# Editing a nanobody against a PucR helix-turn-helix domain

A loop methionine stands out at the edge of a largely helical site on the target, an Arthrobacter PucR C-terminal helix-turn-helix domain-containing protein. The binder is a 119-residue nanobody. All structures and binding outcomes here are computed, and none is measured.

Target sequence: MDGRDDIAGILAHDAEQQTDYLVTLRSYLATSGSTSAMAAGLHVHNNTVRYRLACLGKDFCIDLVDPQTRLWLWLRITTMDLAPKATAGLVIH

Starting nanobody: EVQLVESGGGVVQPGGSLRLSCAASGSTFDRVAMAWYRQAPGKQRELVALIALNGDTISADSVKGRFTISRVNAKDTVYLQMNSLRPEDTALYYCYMMKLTEWDQERYWGQGTLVTVSS

Computed backbone of the complex, before any changes:
Amino acid sequence: MDGRDDIAGILAHDAEQQTDYLVTLRSYLATSGSTSAMAAGLHVHNNTVRYRLACLGKDFCIDLVDPQTRLWLWLRITTMDLAPKATAGLVIH
Amino acid sequence: EVQLVESGGGVVQPGGSLRLSCAASGSTFDRVAMAWYRQAPGKQRELVALIALNGDTISADSVKGRFTISRVNAKDTVYLQMNSLRPEDTALYYCYMMKLTEWDQERYWGQGTLVTVSS
């Protein structure tokens, strides 16, 4: 995907390759990067979580340790969990 | 339970147009994307176009400029407008929905609608 949104690229990759990068990213953000909490919630080993996070950062060039990046990604993911913003905009994400 | 119902497939001459539609029924909670895939004989299934819930779209390079994915959120319907059709676009076209729950990514597929482009 050219010039696009990292989230759309992740969605397309997960759809095309049947990977779970989107839920991995969401879990990382929701647990503040706790690999043990991610492993428990996703029902995988800690090493699997670390592997997926490494691939996610590499394949989509996402700097997951940057706090501004994490905030922006969280807002976009939580907005995507809701209907597209066509609302009169009391709460805009 | 999510069900996806495709329609609009058929036989068309090269250069012609078709519009595919996919109606989603059942729960739309946690939906994050809908898409169209196709599978031509002897080939792997490939993503044609995807639309995220926020309206962002991605299309395969092979259909860029000719196919347009769109959505009507109130009806949970996606369309694929296919213009300037070529024989190589002949395939079974599938509707697809992705949901994201707290700990799972869920994927739903339609049954497919056949598009045949031949002279």

Numbering is sequential along each chain, without an antibody scheme. Initially, CDR1 and CDR2 cover target L11 and M80, the framework meets target A12 and A15, and CDR3 reaches across target D14, D20 and V23. Each variant is compared with the parent, the best design so far. All edits are in the binder.

## D104N

D104, in CDR3, only grazes target V23. Binding-wise, the D104N variant is predicted to be improved, and it becomes the parent. N104 remains just as peripheral, and binder Y96 loses its packing on target A15. Removing a negative charge may help, but the contacts do not explain the gain.

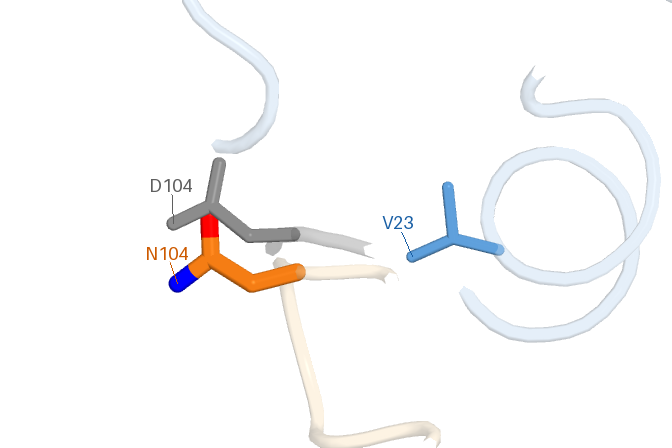
D104N beside target V23, with the old side chain gray, the new one orange and the target blue. Throughout, dashed lines are the polar contacts of just the one model drawn; the text follows the consensus of the predictions, so the two can differ.

## T101D and E102V

Both CDR3 residues brush target V23 and R26, and E102 also skims target S27. The predicted direction for binding is sharply downward. The variant cannot be placed reliably on the target, and neither edit can be singled out.

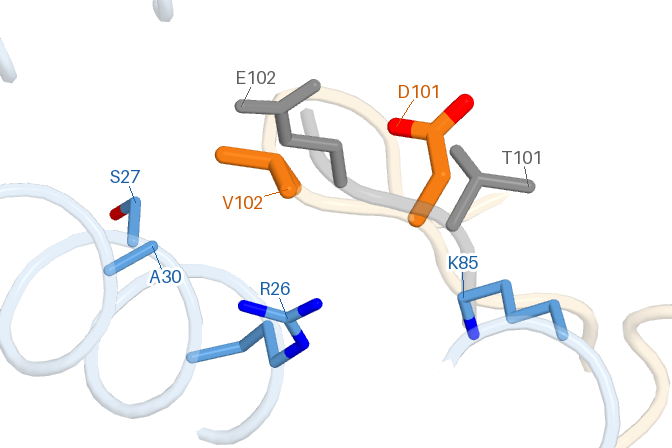
T101D and E102V with target R26, S27, A30 and K85.

## L50Q and L53Y

In CDR2, L50 lightly touches target L11 and A15, while L53 rests on target M80. Evaluated for predicted binding, the pair is strongly unfavorable. No dependable pose emerges. A polar amide may suit this nonpolar patch poorly, or tyrosine may be too bulky.

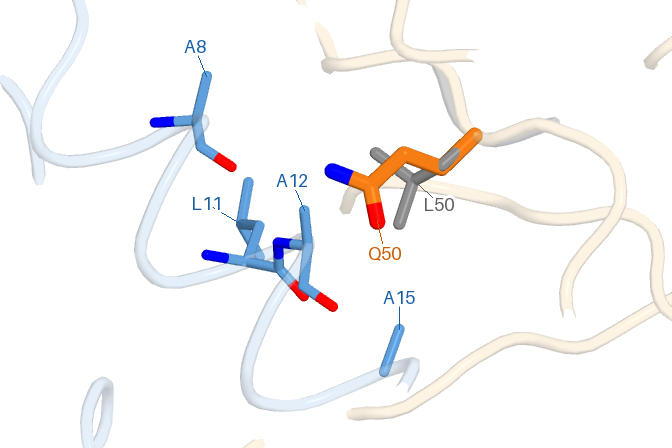
L50Q, with the variant laid onto the parent's pose, beside target A8, L11, A12 and A15.

## I58V

I58, in CDR2, lies against target A8 and A12. For I58V, predicted binding is about steady, and the parent is retained. The pose shifts, but valine keeps both contacts, suggesting that isoleucine's extra carbon is dispensable.

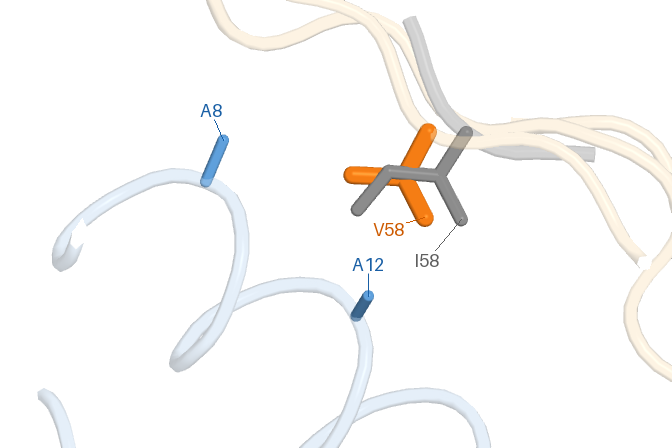
I58V with target A8 and A12.

## A52F and I58V

A52, in CDR2, barely reaches target L11, while I58 covers target A8 and A12. In modelled binding, this variant is improved, and both edits are carried forward. In a shifted pose, F52 packs against target I7, A8 and M80, V58 keeps target A8, and binder L53 gains a backbone hydrogen bond with target M80. Since I58V alone is neutral, the gain probably comes from the aromatic ring bridging helix and loop.

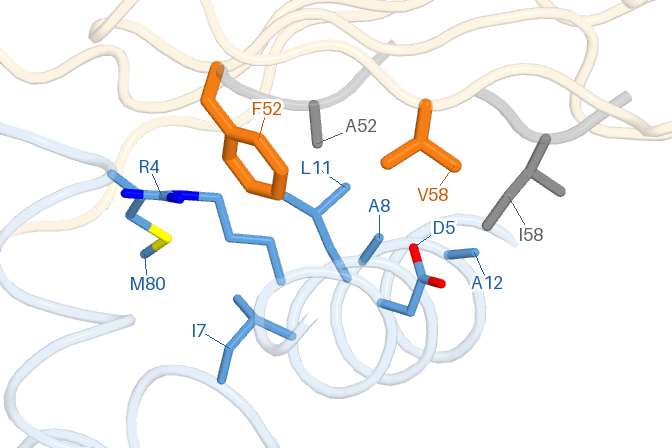
A52F and I58V with target residues including I7, A8, L11, A12 and M80.

## L53H and Q105N

Besides its backbone bond to target M80, L53 now leans on target D81. Q105, in CDR3, hydrogen-bonds to target D14 and the V23 backbone. With both edits, expected binding moves steeply downward, leaving no trustworthy pose. Asparagine may be too short to span glutamine's partners, although histidine could also contribute.

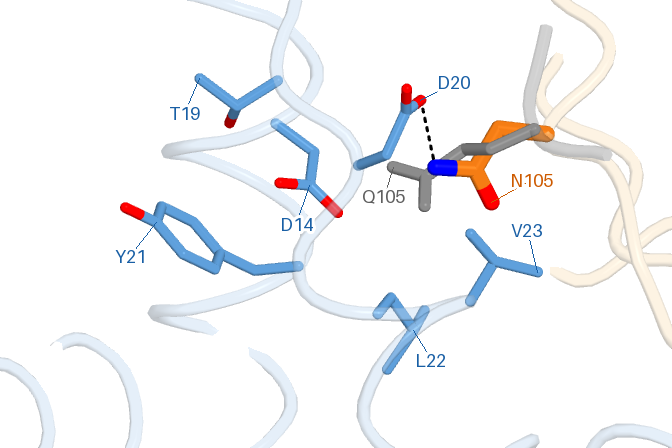
Q105N with target D14 and T19 through V23.

## N54S and Q105R

N54, in CDR2, hydrogen-bonds to the backbone of target T79 and M80, while Q105 links target D14 and V23. The computed call on binding is strongly unfavorable, and the pose is uncertain. Arginine may be too long for glutamine's niche, but its effect is not isolated.

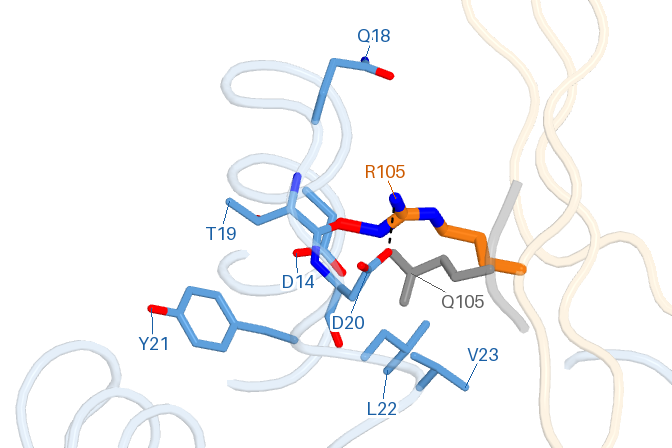
Q105R with target D14 and Q18 through V23.

## L53F and L100Q

L53 meets target M80 and D81, and L100, in CDR3, nestles against target L22, V23 and R26. For this pair, predicted binding is far lower, with no reliable placement. Glutamine may weaken nonpolar packing on the helix, or phenylalanine may crowd the loop.

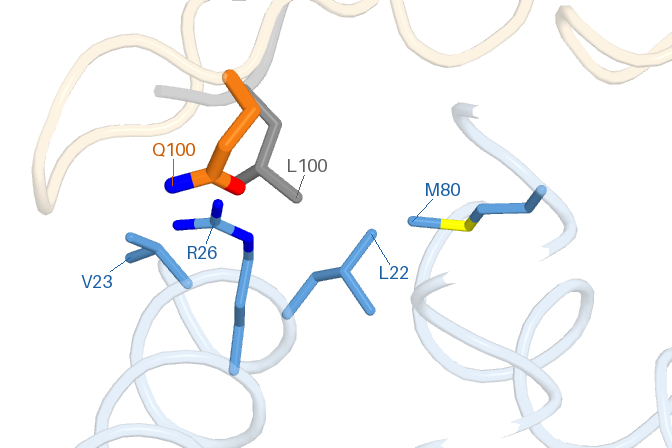
L100Q, with the variant laid onto the parent's pose, beside target L22, V23, R26 and M80.

## Y96P

Y96, at the base of CDR3, sits against target A15. Binding-wise, Y96P is predicted to be severely impaired. Proline makes no lasting target contact, the pose shifts, and binder F52 leaves target I7 and M80. Rigid and lacking a backbone hydrogen-bond donor, proline probably disturbs the strand leading into CDR3.

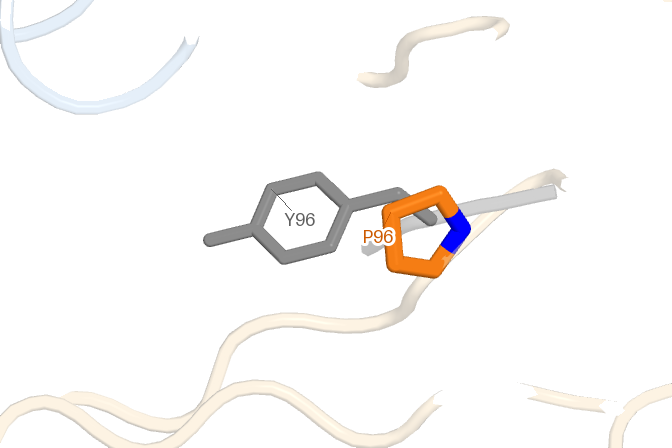
Y96P, with the parent laid onto the new pose and no target residue close enough to draw.

## N54D

N54 packs against target T79 and M80 and bonds to their backbone. The modelled direction for binding is downward. D54 trades these contacts for a salt bridge with target R76, and binder L53 loses its hold on target M80 and D81. A negative charge may be unwelcome near that acidic loop residue, despite the salt bridge.

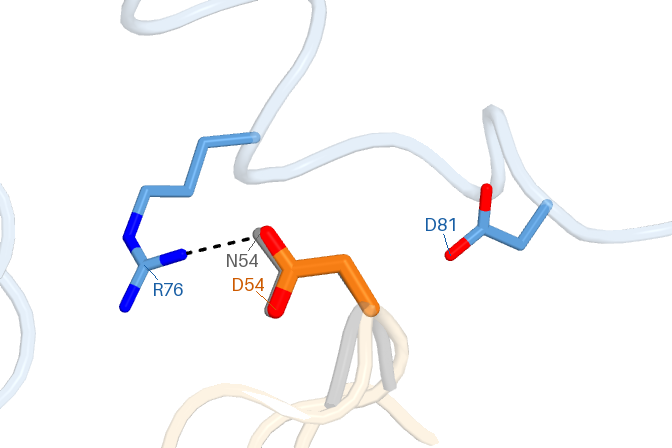
N54D, with the parent laid onto the new pose, beside target R76 and D81.

## F52H and E102P

F52 bridges target I7, A8 and M80, while E102 skims target V23, R26 and S27. Assessed for predicted binding, the pair is highly unfavorable. No credible pose results. Histidine's polarity on a nonpolar patch and proline's constraint on CDR3 are both plausible causes.

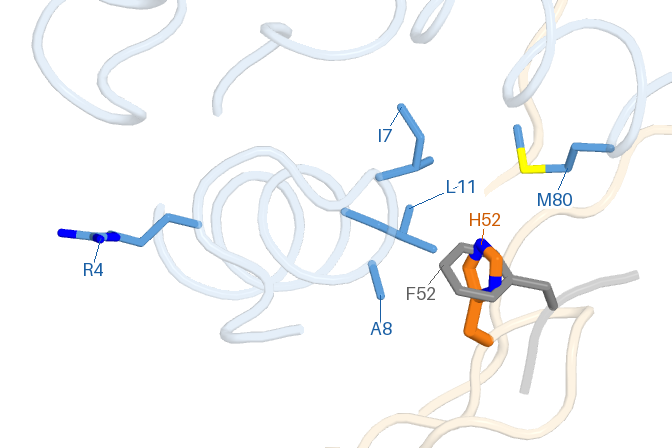
F52H with target R4, I7, A8, L11 and M80.

## L100F

L100 fits against target L22, V23 and R26. For L100F, expected binding is much lower, and the complex cannot be modelled with confidence. Phenylalanine is also hydrophobic, so size or shape is the likely problem.

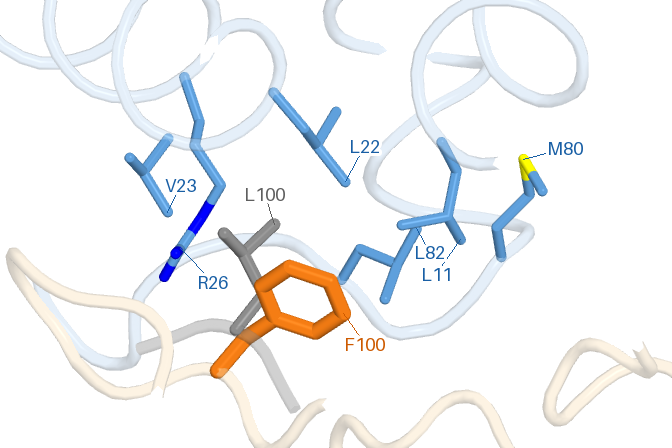
L100F with target residues including L22, V23 and R26.

## L50I

L50 now rests on target L11. In predicted binding, the L50I variant is impaired. Isoleucine loses that packing and only brushes target A8 and A12. Branching nearer the backbone probably puts the same bulk in a less useful place.

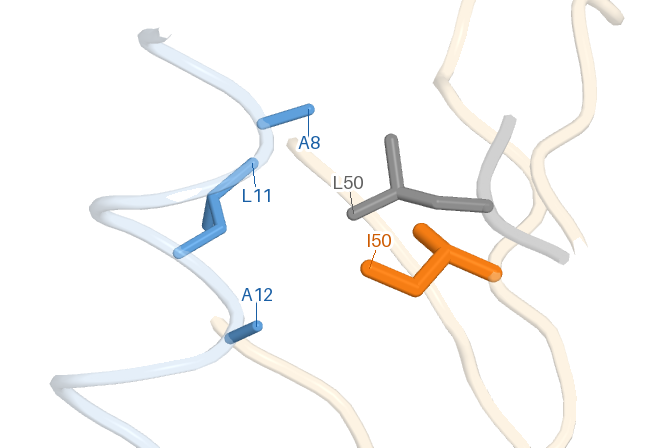
L50I with target A8, L11 and A12.

## L53G

L53 shares a backbone hydrogen bond with target M80 and leans on target D81. With L53G, computed binding moves downward. Glycine keeps the bond but loses the packing, and binder N54 loses its bonds to target T79 and M80. Lost bulk and added flexibility may loosen this CDR2 turn.

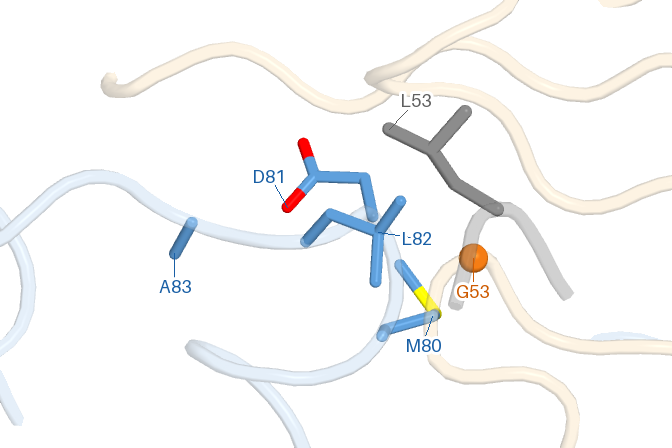
L53G with target M80, D81, L82 and A83.

## D56W

D56, in CDR2, has no persistent target contact. The predicted call on binding for D56W is roughly neutral, so the parent stands. Tryptophan merely grazes target R76 and T79, apparently burying too little surface to matter.

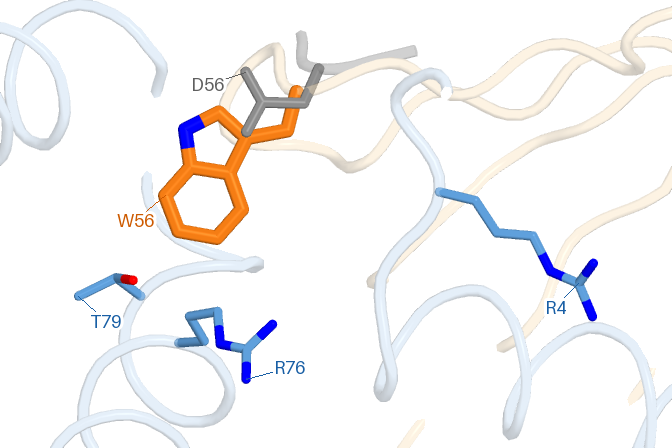
D56W with target R4, R76 and T79.

## N54G

N54 hydrogen-bonds to the target loop at T79 and M80. For N54G, modelled binding is essentially steady, and the edit is not kept. Glycine only skims target T79, M80 and L82. Asparagine's bonds therefore seem dispensable, which points to charge as the likelier cost of N54D.

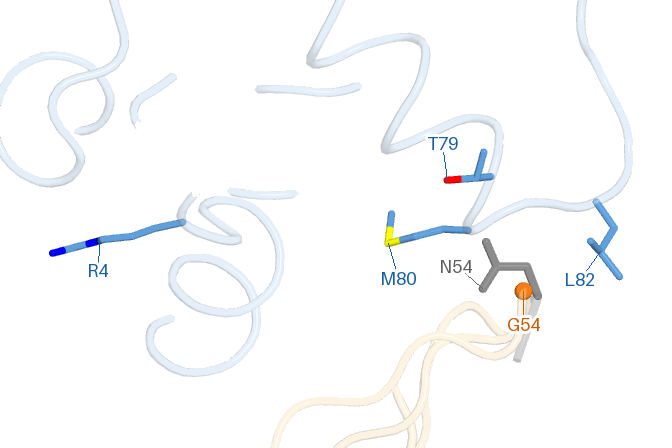
N54G with target R4, T79, M80 and L82.

## Y96W and R107W

Y96 contacts target A15, while R107, also in CDR3, bonds to the target T19 backbone and forms a salt bridge with target D20. Binding-wise, the variant is predicted to be greatly impaired, and its pose is unreliable. Tryptophan cannot replace the salt bridge, though crowding at position 96 could also matter.

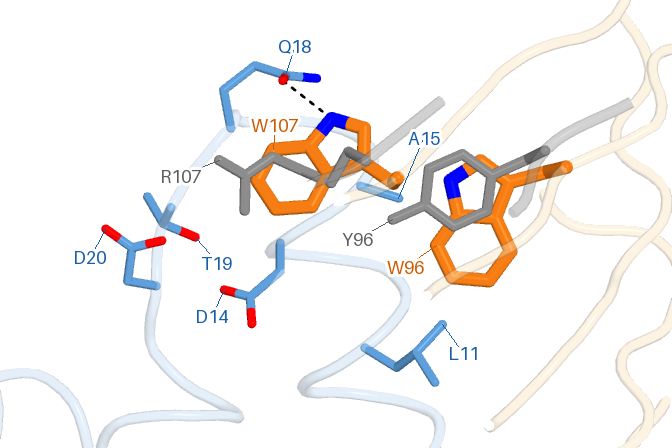
Y96W and R107W with target residues including A15, T19 and D20.

## F52A and D56E

F52 covers target I7, A8 and M80, while D56 has no stable target partner. The expected direction for binding is downward. In a shifted pose, alanine scarcely reaches target L11 and M80, and E56 presses against the like-charged target D5. Lost packing and repulsion may both contribute.

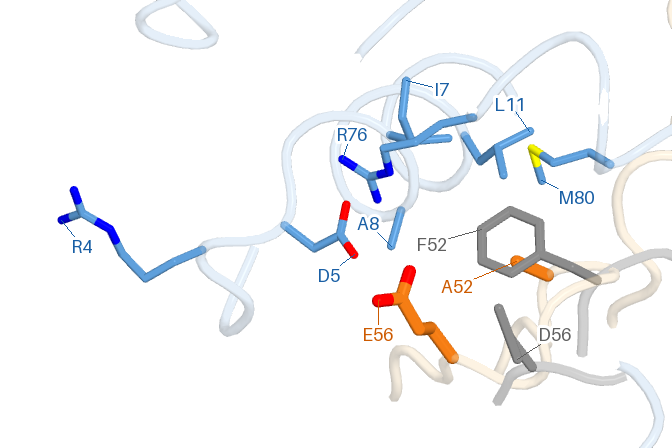
F52A and D56E with target residues including D5, L11 and M80.

## Y96M and E106L

Y96 lies on target A15, while E106, also in CDR3, makes no sustained target contact. Evaluated for predicted binding, the pair is strongly favorable, and both edits are kept. Neither new side chain holds the target. Instead the pose shifts: binder V32 and A33 settle on target L11, binder Y37 bonds to the target A15 backbone, and binder F52 leaves target I7 and M80. The benefit may be indirect, through the shape of CDR3, and cannot be assigned to either edit. Y96P causes several of the same changes, so contacts alone do not explain it.

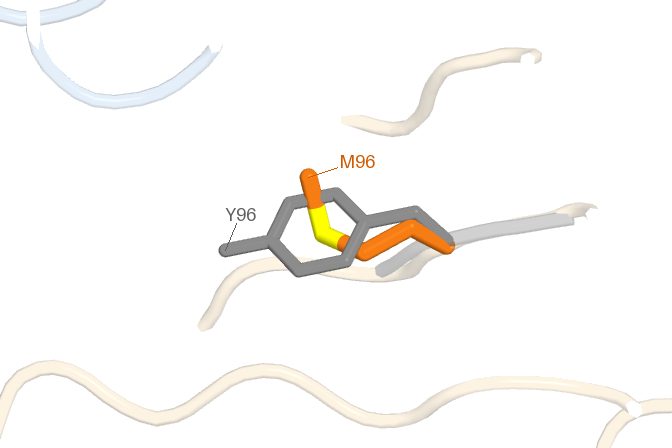
Y96M, with the parent laid onto the new pose and no target residue close enough to draw.

## A52F, I58V, Y96M, D104N and E106L together

The best design carries these five edits. It is predicted to bind far better than the starting nanobody, with a confidently modelled interface.

Final nanobody: EVQLVESGGGVVQPGGSLRLSCAASGSTFDRVAMAWYRQAPGKQRELVALIFLNGDTVSADSVKGRFTISRVNAKDTVYLQMNSLRPEDTALYYCMMMKLTEWNQLRYWGQGTLVTVSS

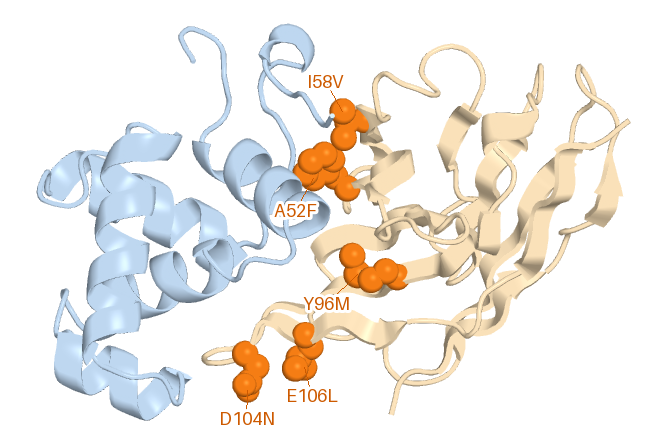
The final complex, with the target pale blue, the binder pale orange and the changed side chains as orange spheres.

The predictions favor nonpolar cover for the target helix from A8 to A15, supplied by binder V32, A33, L47, L50, F52 and M98, with a hydrogen bond from Y37. Leucine is preferred to isoleucine at position 50, and phenylalanine to alanine at 52. In the final pose, F52 also meets target A83, P84 and L90, while binder V58 lies on target L90 and I92.

In CDR3, they favor leucine at 100 against target L22, V23 and R26. They also support keeping Q105 for its hydrogen bonds and R107 for its salt bridge with target D20, although these are tested only in paired edits. Binder W103, never edited, covers target S27, T31, G41 and L42. Away from close contact, uncharged N104 and the M96 and L106 pair are favored.

Binder positions 54, 56 and 58 tolerate some change. The predictions argue against proline at 96, phenylalanine at 100, glycine at 53 and aspartate at 54, and, less certainly, against an acidic side chain that reaches target D5.